# A minibinder on the helix and strands of a DUF3006 protein

The surface covered by the binder had two parts: a helix presenting alanine, leucine and isoleucine among charged side chains, and a neighbouring patch of strands and loops rich in acidic residues. It belonged to a DUF3006 domain-containing protein from Bacillaceae, and its partner was a helical minibinder of 89 residues.

Target sequence: MNKYTVDRFEGNLVILLKKGDESIQKELSKEYFPDELQEGDIVRKYTKNGNFRYEVLAEETKNRKTTADNLLEKIKRKNNTEEGD

Starting binder: MKFKYSFSFSHFKIVLDEVARMAKKKGIEISSDVVEQLKTLLSLYGSPSIFFKALEEAKNEGDEIFKIAYDVLSKSPFFRRLKAEAERR

The two are predicted to dock like this:
């Protein structure tokens, strides 16, 4: 299954990094994506009427962000080595 | 050959190894576990652009380790390219 992360936008291009193997990058026109695409979205290719498009995996995107944010907060707590609270 | 954005992503992981060294120069001991967690965080976001923004936010909140990580990445030549690309959107 080929899932990608939206890394950034470069003009009309969406820069995608393959989820799980970010050494693989794709550059595709915004026209293949939903209008409200955001950086950090996880997307997947699908075919409709012989043409491919990308869809946002909204639940997976939200779950990944939550997991990442939780780890971020965990790291912040470790930074408090002298433990004041 | 542009060595693809994939090379830049791997470079961020390599640069993160320098966070512990830079922290030590400032008198701050950072365990190898914290460095590995930063690498895991980068992988979880799946995006150096998003990861860097998260570091900046944590730095602005006063977090010392993320301040050091942000400073290390912001001085990297690869960060300059990433920042320039982000500003064109």
């Amino acid at each position: 299954m080929n899932k990608y992360t939206v890394d950034r936008f470069e003009g009309n291009l969406v820069i995608l990094l393959k989820k799980g193997d970010e050494s693989i990058q794709k550059e595709l026109s915004k026209e293949y994506f939903p209008d409200e695409l955001q950086e950090g979205d996880i997307v997947r290719k699908y075919t409709k009427n012989g043409n491919f498009r990308y869809e946002v995996l909204a639940e997976e995107t939200k779950n990944r962000k939550t997991t990442a944010d939780n780890l971020l907060e965990k790291i912040k707590r470790k930074n408090n080595t002298e433990e004041g609270d | 050959m542009k060595f693809k954005y994939s090379f830049s992503f791997s470079h961020f992981k390599i640069v993160l190894d320098e966070v512990a060294r830079m922290a030590k120069k400032k008198g701050i001991e950072i365990s190898s576990d914290v460095v590995e967690q930063l690498k895991t965080l980068l992988s979880l976001y799946g995006s150096p652009s998003i990861f860097f923004k998260a570091l900046e936010e944590a730095k602005n909140e006063g977090d010392e380790i993320f301040k050091i990580a942000y400073d290390v990445l912001s001085k990297s030549p690869f960060f300059r390219r990433l920042k320039a690309e982000a500003e064109r959107r």

Every structure and binding outcome described here was computed, not measured. Below, swapped residues belong to the binder and the residues they touch to the target.

## The face of the target helix

The first variant had methionine in place of Leu44, tryptophan in place of Phe66 and phenylalanine in place of Glu85. Leu44 had lain against Thr67, Ala68 and Leu71, its backbone hydrogen-bonded to Arg64. Phe66 had covered Leu72, Ile75 and Lys76, while Glu85 had no regular partner. Relative to the start, the swaps made a poorer predicted binder. Met44 and Trp66 kept the same packing partners, but the Arg64 bond disappeared, perhaps reflecting a less exact fit.

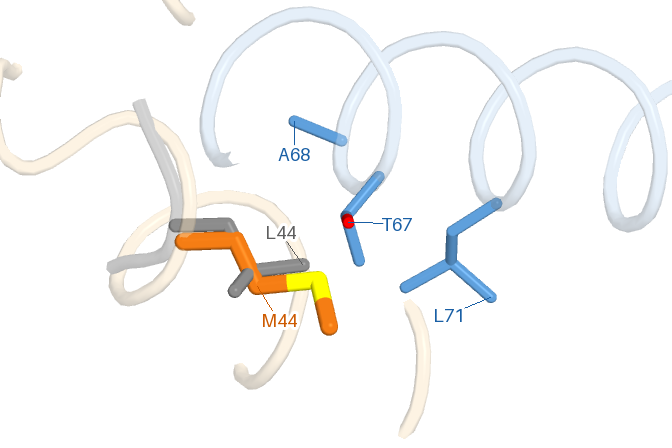
Methionine in place of Leu44 beside Thr67, Ala68 and Leu71, with the old side chain gray, the new one orange and target residues blue. In every panel, a dashed line is a polar contact in that particular model; the text counts only contacts that most of the models share.

Next came glutamate in place of both Gln37 and Leu44, and alanine in place of Phe66. Gln37 had rested on Leu71 and Ile75, along the same helix face as the other two. With these swaps, the binder was expected to bind less avidly. Glu37 gained a salt bridge to Lys78, but both glutamates left Leu71 and Ala66 lost contact. One ion pair probably could not repay the lost nonpolar packing.

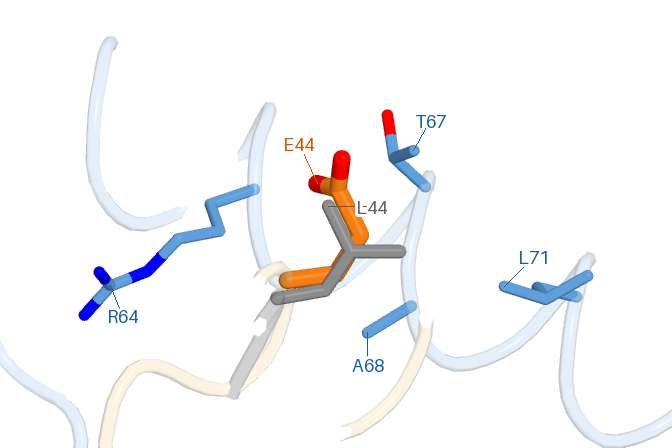
Glutamate in place of Leu44, with target Arg64, Thr67, Ala68 and Leu71.

## The acidic patch and the end of the helix

Another variant had serine in place of Lys4, histidine in place of Pro48 and lysine in place of Glu64. Lys4 had grazed Gln25, Pro48 had rested on Leu17, and Glu64 had no partner. Introduced into the start, the swaps produced a predicted gain in binding, and all were carried forward. His48 hydrogen-bonded to Asp7 through both backbone and side chain, while binder Ser49 shifted its bonding from Asp7 to Glu39. Proline lacks a backbone NH, so the new donors plausibly helped, as might Lys64 lying against acidic Glu83.

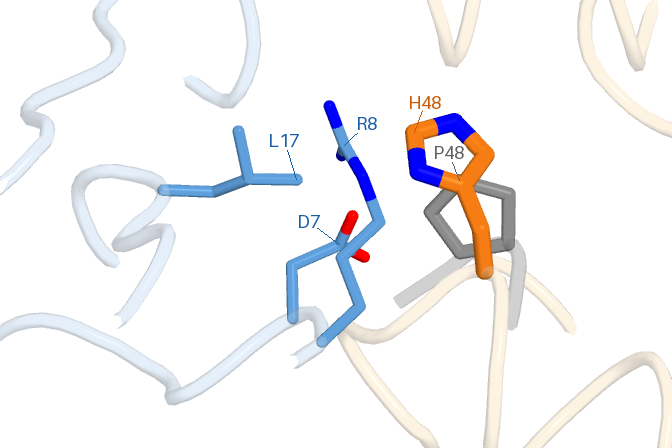
Histidine in place of Pro48, with target Asp7, Arg8 and Leu17.

That design then received asparagine in place of Leu38, leucine in place of Glu61 and glutamate in place of Asp63. Leu38 had brushed Ile75, Glu61 had formed a salt bridge with Lys76, and Asp63 had hydrogen-bonded to Asn79. Predicted affinity went down sharply. No binding arrangement could be modelled reliably, so damage from removing the salt bridge or making position 38 polar remained conjecture.

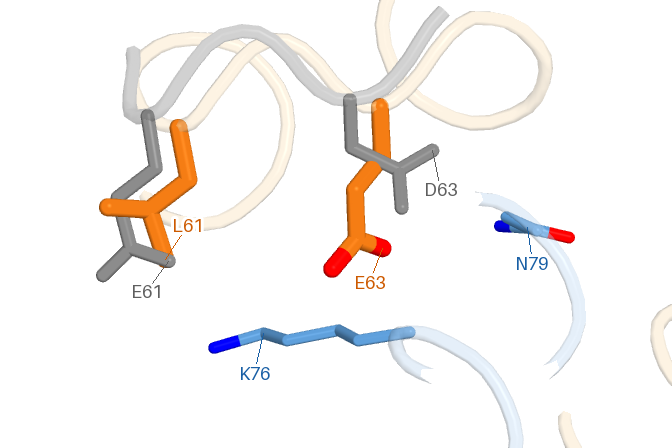
Glutamate in place of Asp63 and leucine in place of Glu61, superimposed on the earlier design's pose near target Lys76 and Asn79.

Tyrosine in place of both Phe7 and Lys53 came with arginine in place of Tyr45. Phe7 had no partner, Lys53 had paired with Glu39, and Tyr45 had touched Ala68 and hydrogen-bonded to Arg64 and Asp69. Once these were introduced, the modelled interaction weakened. Arg45 formed a salt bridge with Asp69 but lost the backbone bond to Arg64, and Tyr53 offered Glu39 only a hydrogen bond. The new ion pair apparently did not offset the losses.

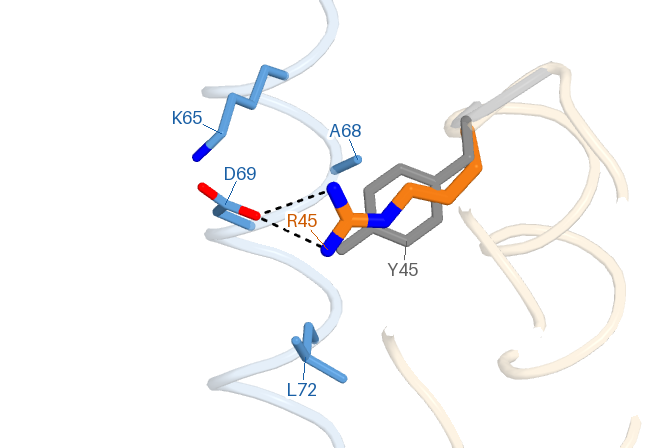
Arginine in place of Tyr45, with target Lys65, Ala68, Asp69 and Leu72.

The next variant had tyrosine in place of both Phe9 and Val34, and threonine in place of Ser47. Phe9 had touched Leu17 and Glu22, Val34 had skimmed Ile75 and Asn79, and Ser47 had hydrogen-bonded to the Asp7 backbone. Relative to the best design so far, this was a much poorer predicted binder. Tyr34 reached Ile75, but Tyr9 left Leu17, Thr47 lost the hydrogen bond, and the Glu39 salt bridge broke. Added bulk may have unsettled the strand patch.

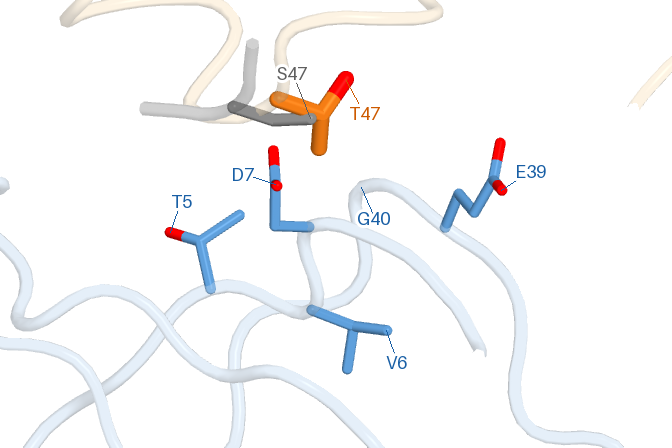
Threonine in place of Ser47, with target Thr5, Val6, Asp7, Glu39 and Gly40.

Valine in place of Ile50 was combined with asparagine in place of Asp63 and leucine in place of Glu85. Ile50 had touched Glu39, Asp63 had bonded to Asn79, and Glu85 had hovered near Phe9, Glu10 and Gly11. With these swaps, the binder was expected to bind more avidly, and all were retained. Val50 stayed on Glu39, Asn63 hydrogen-bonded to the Lys76 backbone, and Leu85 settled against Glu10. An amide can donate a hydrogen bond where a carboxylate cannot, and removing an acid near Glu10 may have eased repulsion.

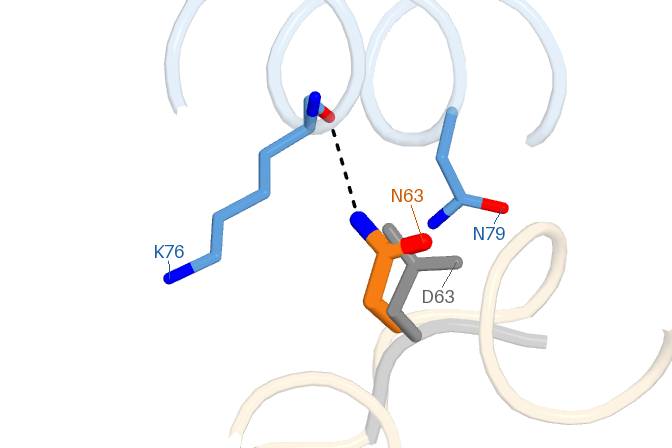
Asparagine in place of Asp63, with target Lys76 and Asn79.

## Around the nonpolar strip

A further variant had valine in place of Phe9, tryptophan in place of Leu44 and leucine in place of His48. The old residues had covered Leu17 and Glu22, the helix around Ala68, and Asp7, respectively. Introduced into the best design so far, the swaps produced a predicted loss in binding. Trp44 lay against Arg64 but lost its backbone bond there, Val9 left Leu17, and Leu48 held Asp7 only through its backbone. The missing hydrogen bonds were a likely cost.

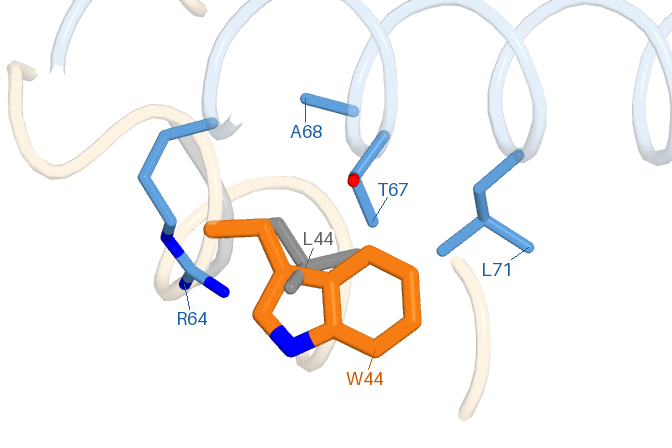
Tryptophan in place of Leu44, with target Arg64, Thr67, Ala68 and Leu71.

Tyrosine in place of Phe3 came with threonine in place of Val34 and leucine in place of Phe66. Phe3 had grazed Gln25, Val34 now lay against Lys78, and Phe66 had covered Leu72, Ile75 and Lys76. Predicted affinity stayed about the same, and the swaps were not kept. Thr34 hydrogen-bonded to Lys78, while Leu66 lost Leu72 and Tyr3 made no contact. Gain and loss may have cancelled.

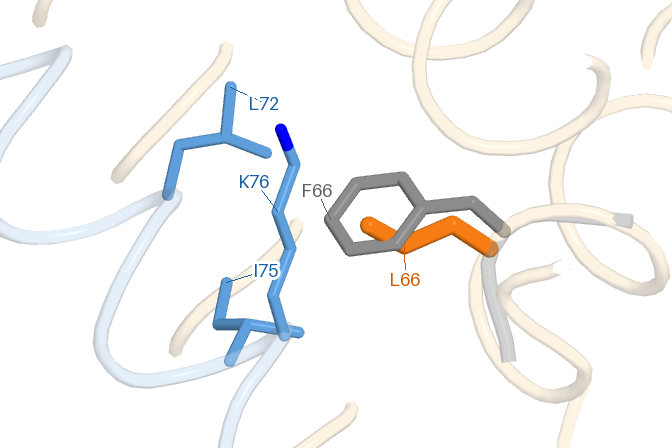
Leucine in place of Phe66, with target Leu72, Ile75 and Lys76.

Then came phenylalanine in place of Leu41, asparagine in place of His48 and tryptophan in place of Lys53. Leu41 had nestled among Ala68, Leu71 and Leu72, while His48 and Lys53 had held Asp7 and Glu39. Once these were introduced, the modelled interaction weakened greatly. The complex could not be placed with confidence, possibly because both parts of the interface were disturbed together.

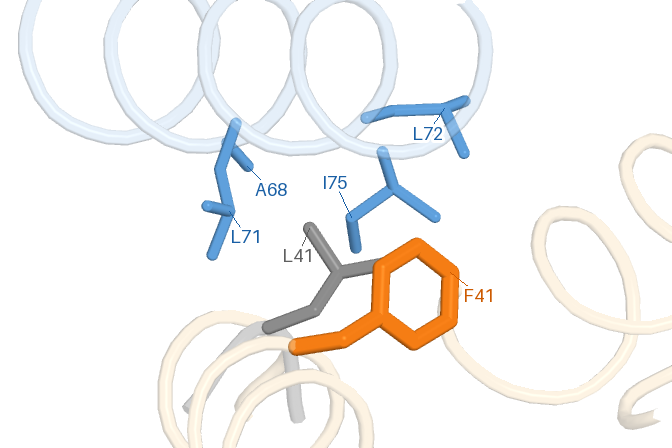
Phenylalanine in place of Leu41, with target Ala68, Leu71, Leu72 and Ile75.

Another variant had asparagine in place of Gln37, tyrosine in place of Leu41 and isoleucine in place of Lys64. Gln37 had hydrogen-bonded to Lys78, Leu41 had filled the middle of the strip, and Lys64 by now had no regular partner. The swaps made a poorer predicted binder. The shorter Asn37 lost its bond, and binder Tyr41 and Leu44 both left Leu71, suggesting that a ring at 41 fitted badly.

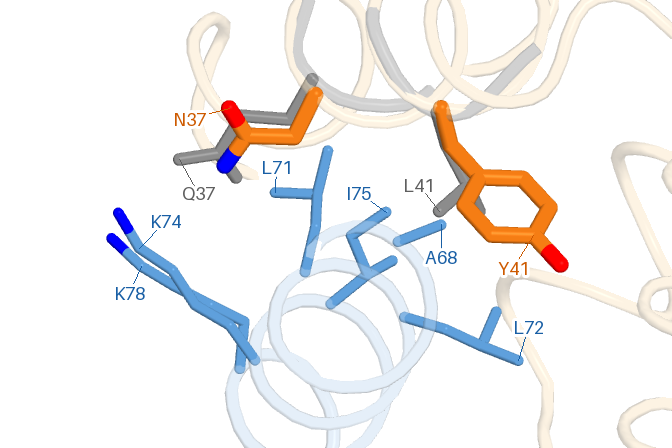
Tyrosine in place of Leu41 and asparagine in place of Gln37, with target Ala68, Leu71, Leu72, Lys74, Ile75 and Lys78.

Methionine in place of Phe9 joined tyrosine in place of Leu44 and leucine in place of Ile65. The old residues had touched Leu17 and Glu22, the helix from Arg64 to Leu71, and Asn79, respectively. With these swaps, the binder was expected to bind much as before, and none was retained. Met9 lost contact, but Leu65 kept Asn79, and Tyr44 preserved both the packing and the Arg64 bond. Position 44 apparently had room for a ring.

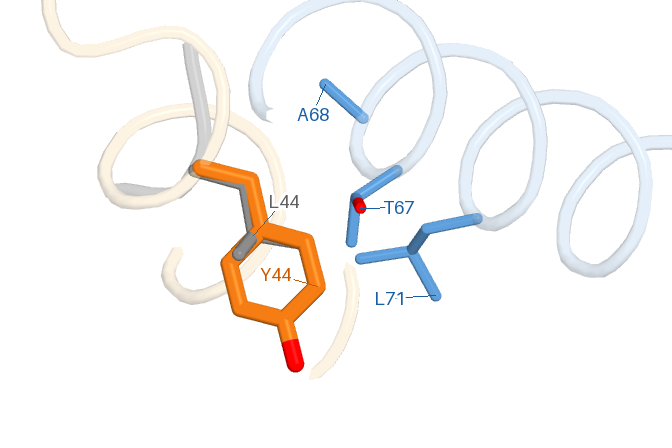
Tyrosine in place of Leu44, with target Thr67, Ala68 and Leu71.

Next were histidine in place of Tyr5, leucine in place of Ile28 and phenylalanine in place of Tyr45. Tyr5 had made a backbone bond to Gln25, Ile28 had brushed Glu82 and Glu83, and Tyr45 had touched Ala68 and bonded to Asp69. The swaps produced no net change in predicted binding and were set aside. Both hydrogen bonds vanished while Phe45 stayed on Ala68, so the ring probably mattered more than its hydroxyl.

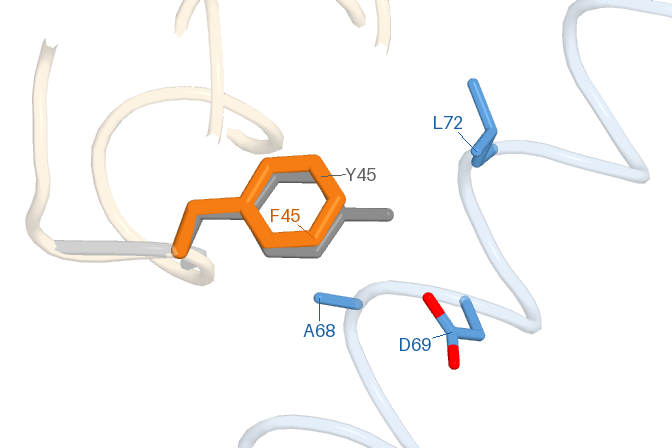
Phenylalanine in place of Tyr45, with target Ala68, Asp69 and Leu72.

## Asp7 and the rim of the interface

Tyrosine in place of Phe3 returned with threonine in place of Ser47 and arginine in place of Lys53. The old residues had grazed Gln25, bonded to the Asp7 backbone and paired with Glu39, respectively. Predicted affinity went down. Arg53 preserved the salt bridge, but Thr47 again lost its hydrogen bond and binder Ser49 let go of Glu39. Threonine's extra methyl may have misaligned this loop.

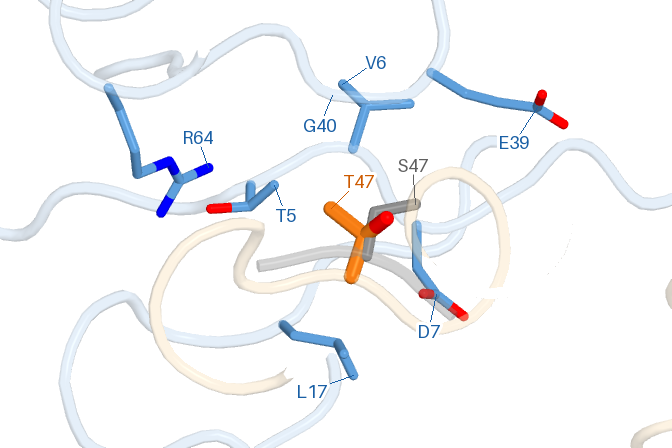
Threonine in place of Ser47, with target Thr5, Val6, Asp7, Leu17, Glu39, Gly40 and Arg64.

Tyrosine in place of Phe3, at the Gln25 edge, was also tried with alanine in place of His48 and serine in place of Asn63. His48 had gripped Asp7, and Asn63 had engaged Lys76 and Asn79. Once these were introduced, the modelled interaction weakened. Ala48 kept only the backbone bond and Ser63 merely skimmed Lys76 and Asn80; both were probably too short for the former contacts.

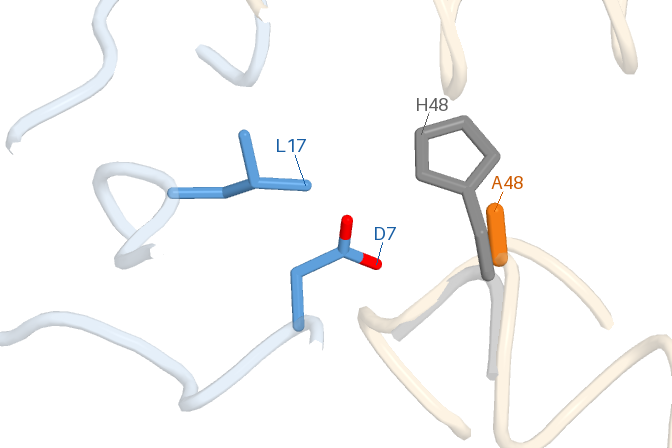
Alanine in place of His48, with target Asp7 and Leu17.

Alanine in place of Ser6 was paired with tryptophan in place of Phe66. Ser6 had hydrogen-bonded to the Ser23 backbone, and Phe66 had covered Leu72, Ile75 and Lys76. The pair made a much poorer predicted binder. Ala6 lost contact, while Trp66 kept the same partners. The contacts hardly explained so large a fall, though both variants carrying Trp66 fared badly.

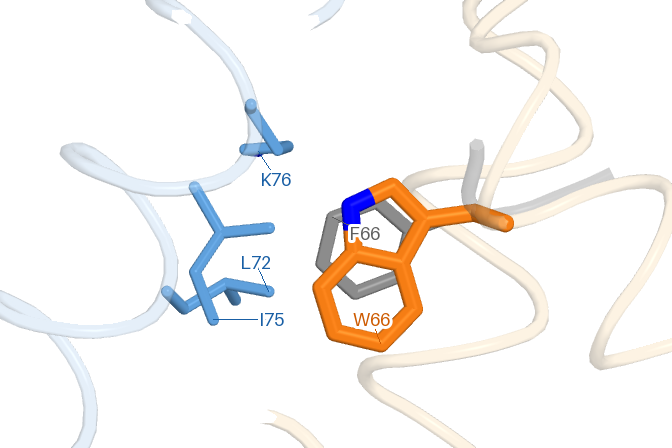
Tryptophan in place of Phe66, with target Leu72, Ile75 and Lys76.

Valine in place of Ile28 came with methionine in place of Gly46 and tryptophan in place of Phe78. Ile28 had brushed Glu82 and Glu83, Gly46 had sat near Thr5, Asp7, Leu17 and Arg64, and Phe78 had rested on Arg8. With these swaps, the binder was expected to bind less avidly. Met46 reached Thr5, but Val28 and Trp78 made no contact. Losing Arg8, or glycine's freedom in the loop, may have been responsible.

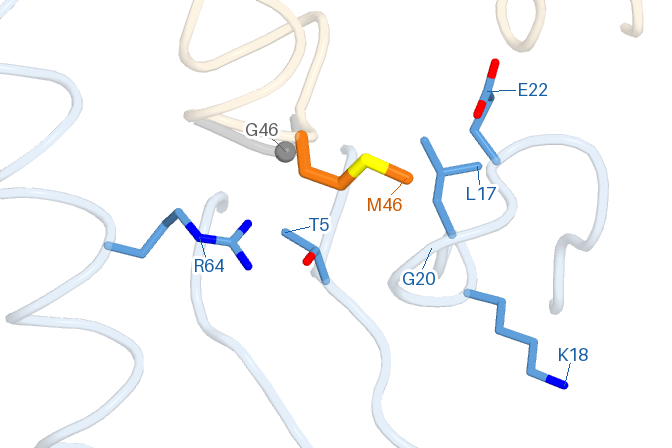
Methionine in place of Gly46, with target Thr5, Leu17, Lys18, Gly20, Glu22 and Arg64.

Asparagine in place of Lys2 accompanied threonine in place of Val34. Lys2 had no partner, and Val34 had lain against Lys78. Introduced into the best design so far, the pair produced a predicted gain in binding and was kept. Asn2 stayed clear of the target, while Thr34 retained the packing and added a hydrogen bond to Lys78. A hydroxyl on a valine-shaped side chain was the likelier cause, although it was never tested alone and its earlier variant had been neutral.

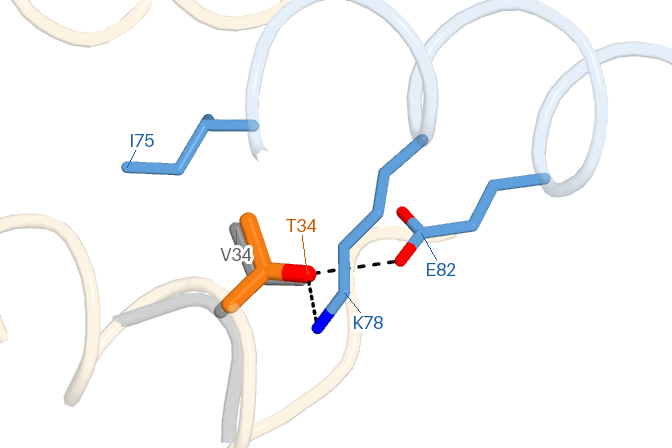
Threonine in place of Val34, with target Ile75, Lys78 and Glu82.

## What the target surface asked for

That variant was the best overall, with a confidently modelled interface and far stronger predicted binding than the start. It carried Asn2, Ser4, Thr34, His48, Val50, Asn63, Lys64 and Leu85.

Final binder: MNFSYSFSFSHFKIVLDEVARMAKKKGIEISSDTVEQLKTLLSLYGSHSVFFKALEEAKNEGNKIFKIAYDVLSKSPFFRRLKALAERR

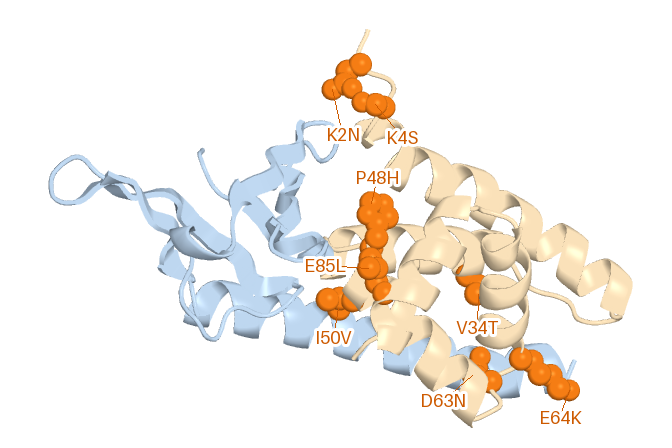
The whole final complex, target pale blue and binder pale orange, with side chains that differ from the start as orange spheres.

The predictions favored nonpolar cover for the target helix from Ala68 to Ile75: leucine at binder position 41, leucine or tyrosine at 44, an aromatic ring at 45 and phenylalanine, or perhaps leucine, at 66. Around this core they favored polar partners, with binder Thr34 and Gln37 for target Lys78, and binder Glu61 and Asn63 for target Lys76. On the acidic patch they favored donors and positive charge, with binder Ser47 and His48 for target Asp7 and binder Lys53 for target Glu39.

Because swaps came in groups, the warnings were also inferences. The predictions argued against rings at binder positions 41 and 53, glutamate at 44, tryptophan or alanine at 66, threonine at 47, and any side chain at 48 unable to hydrogen-bond to target Asp7.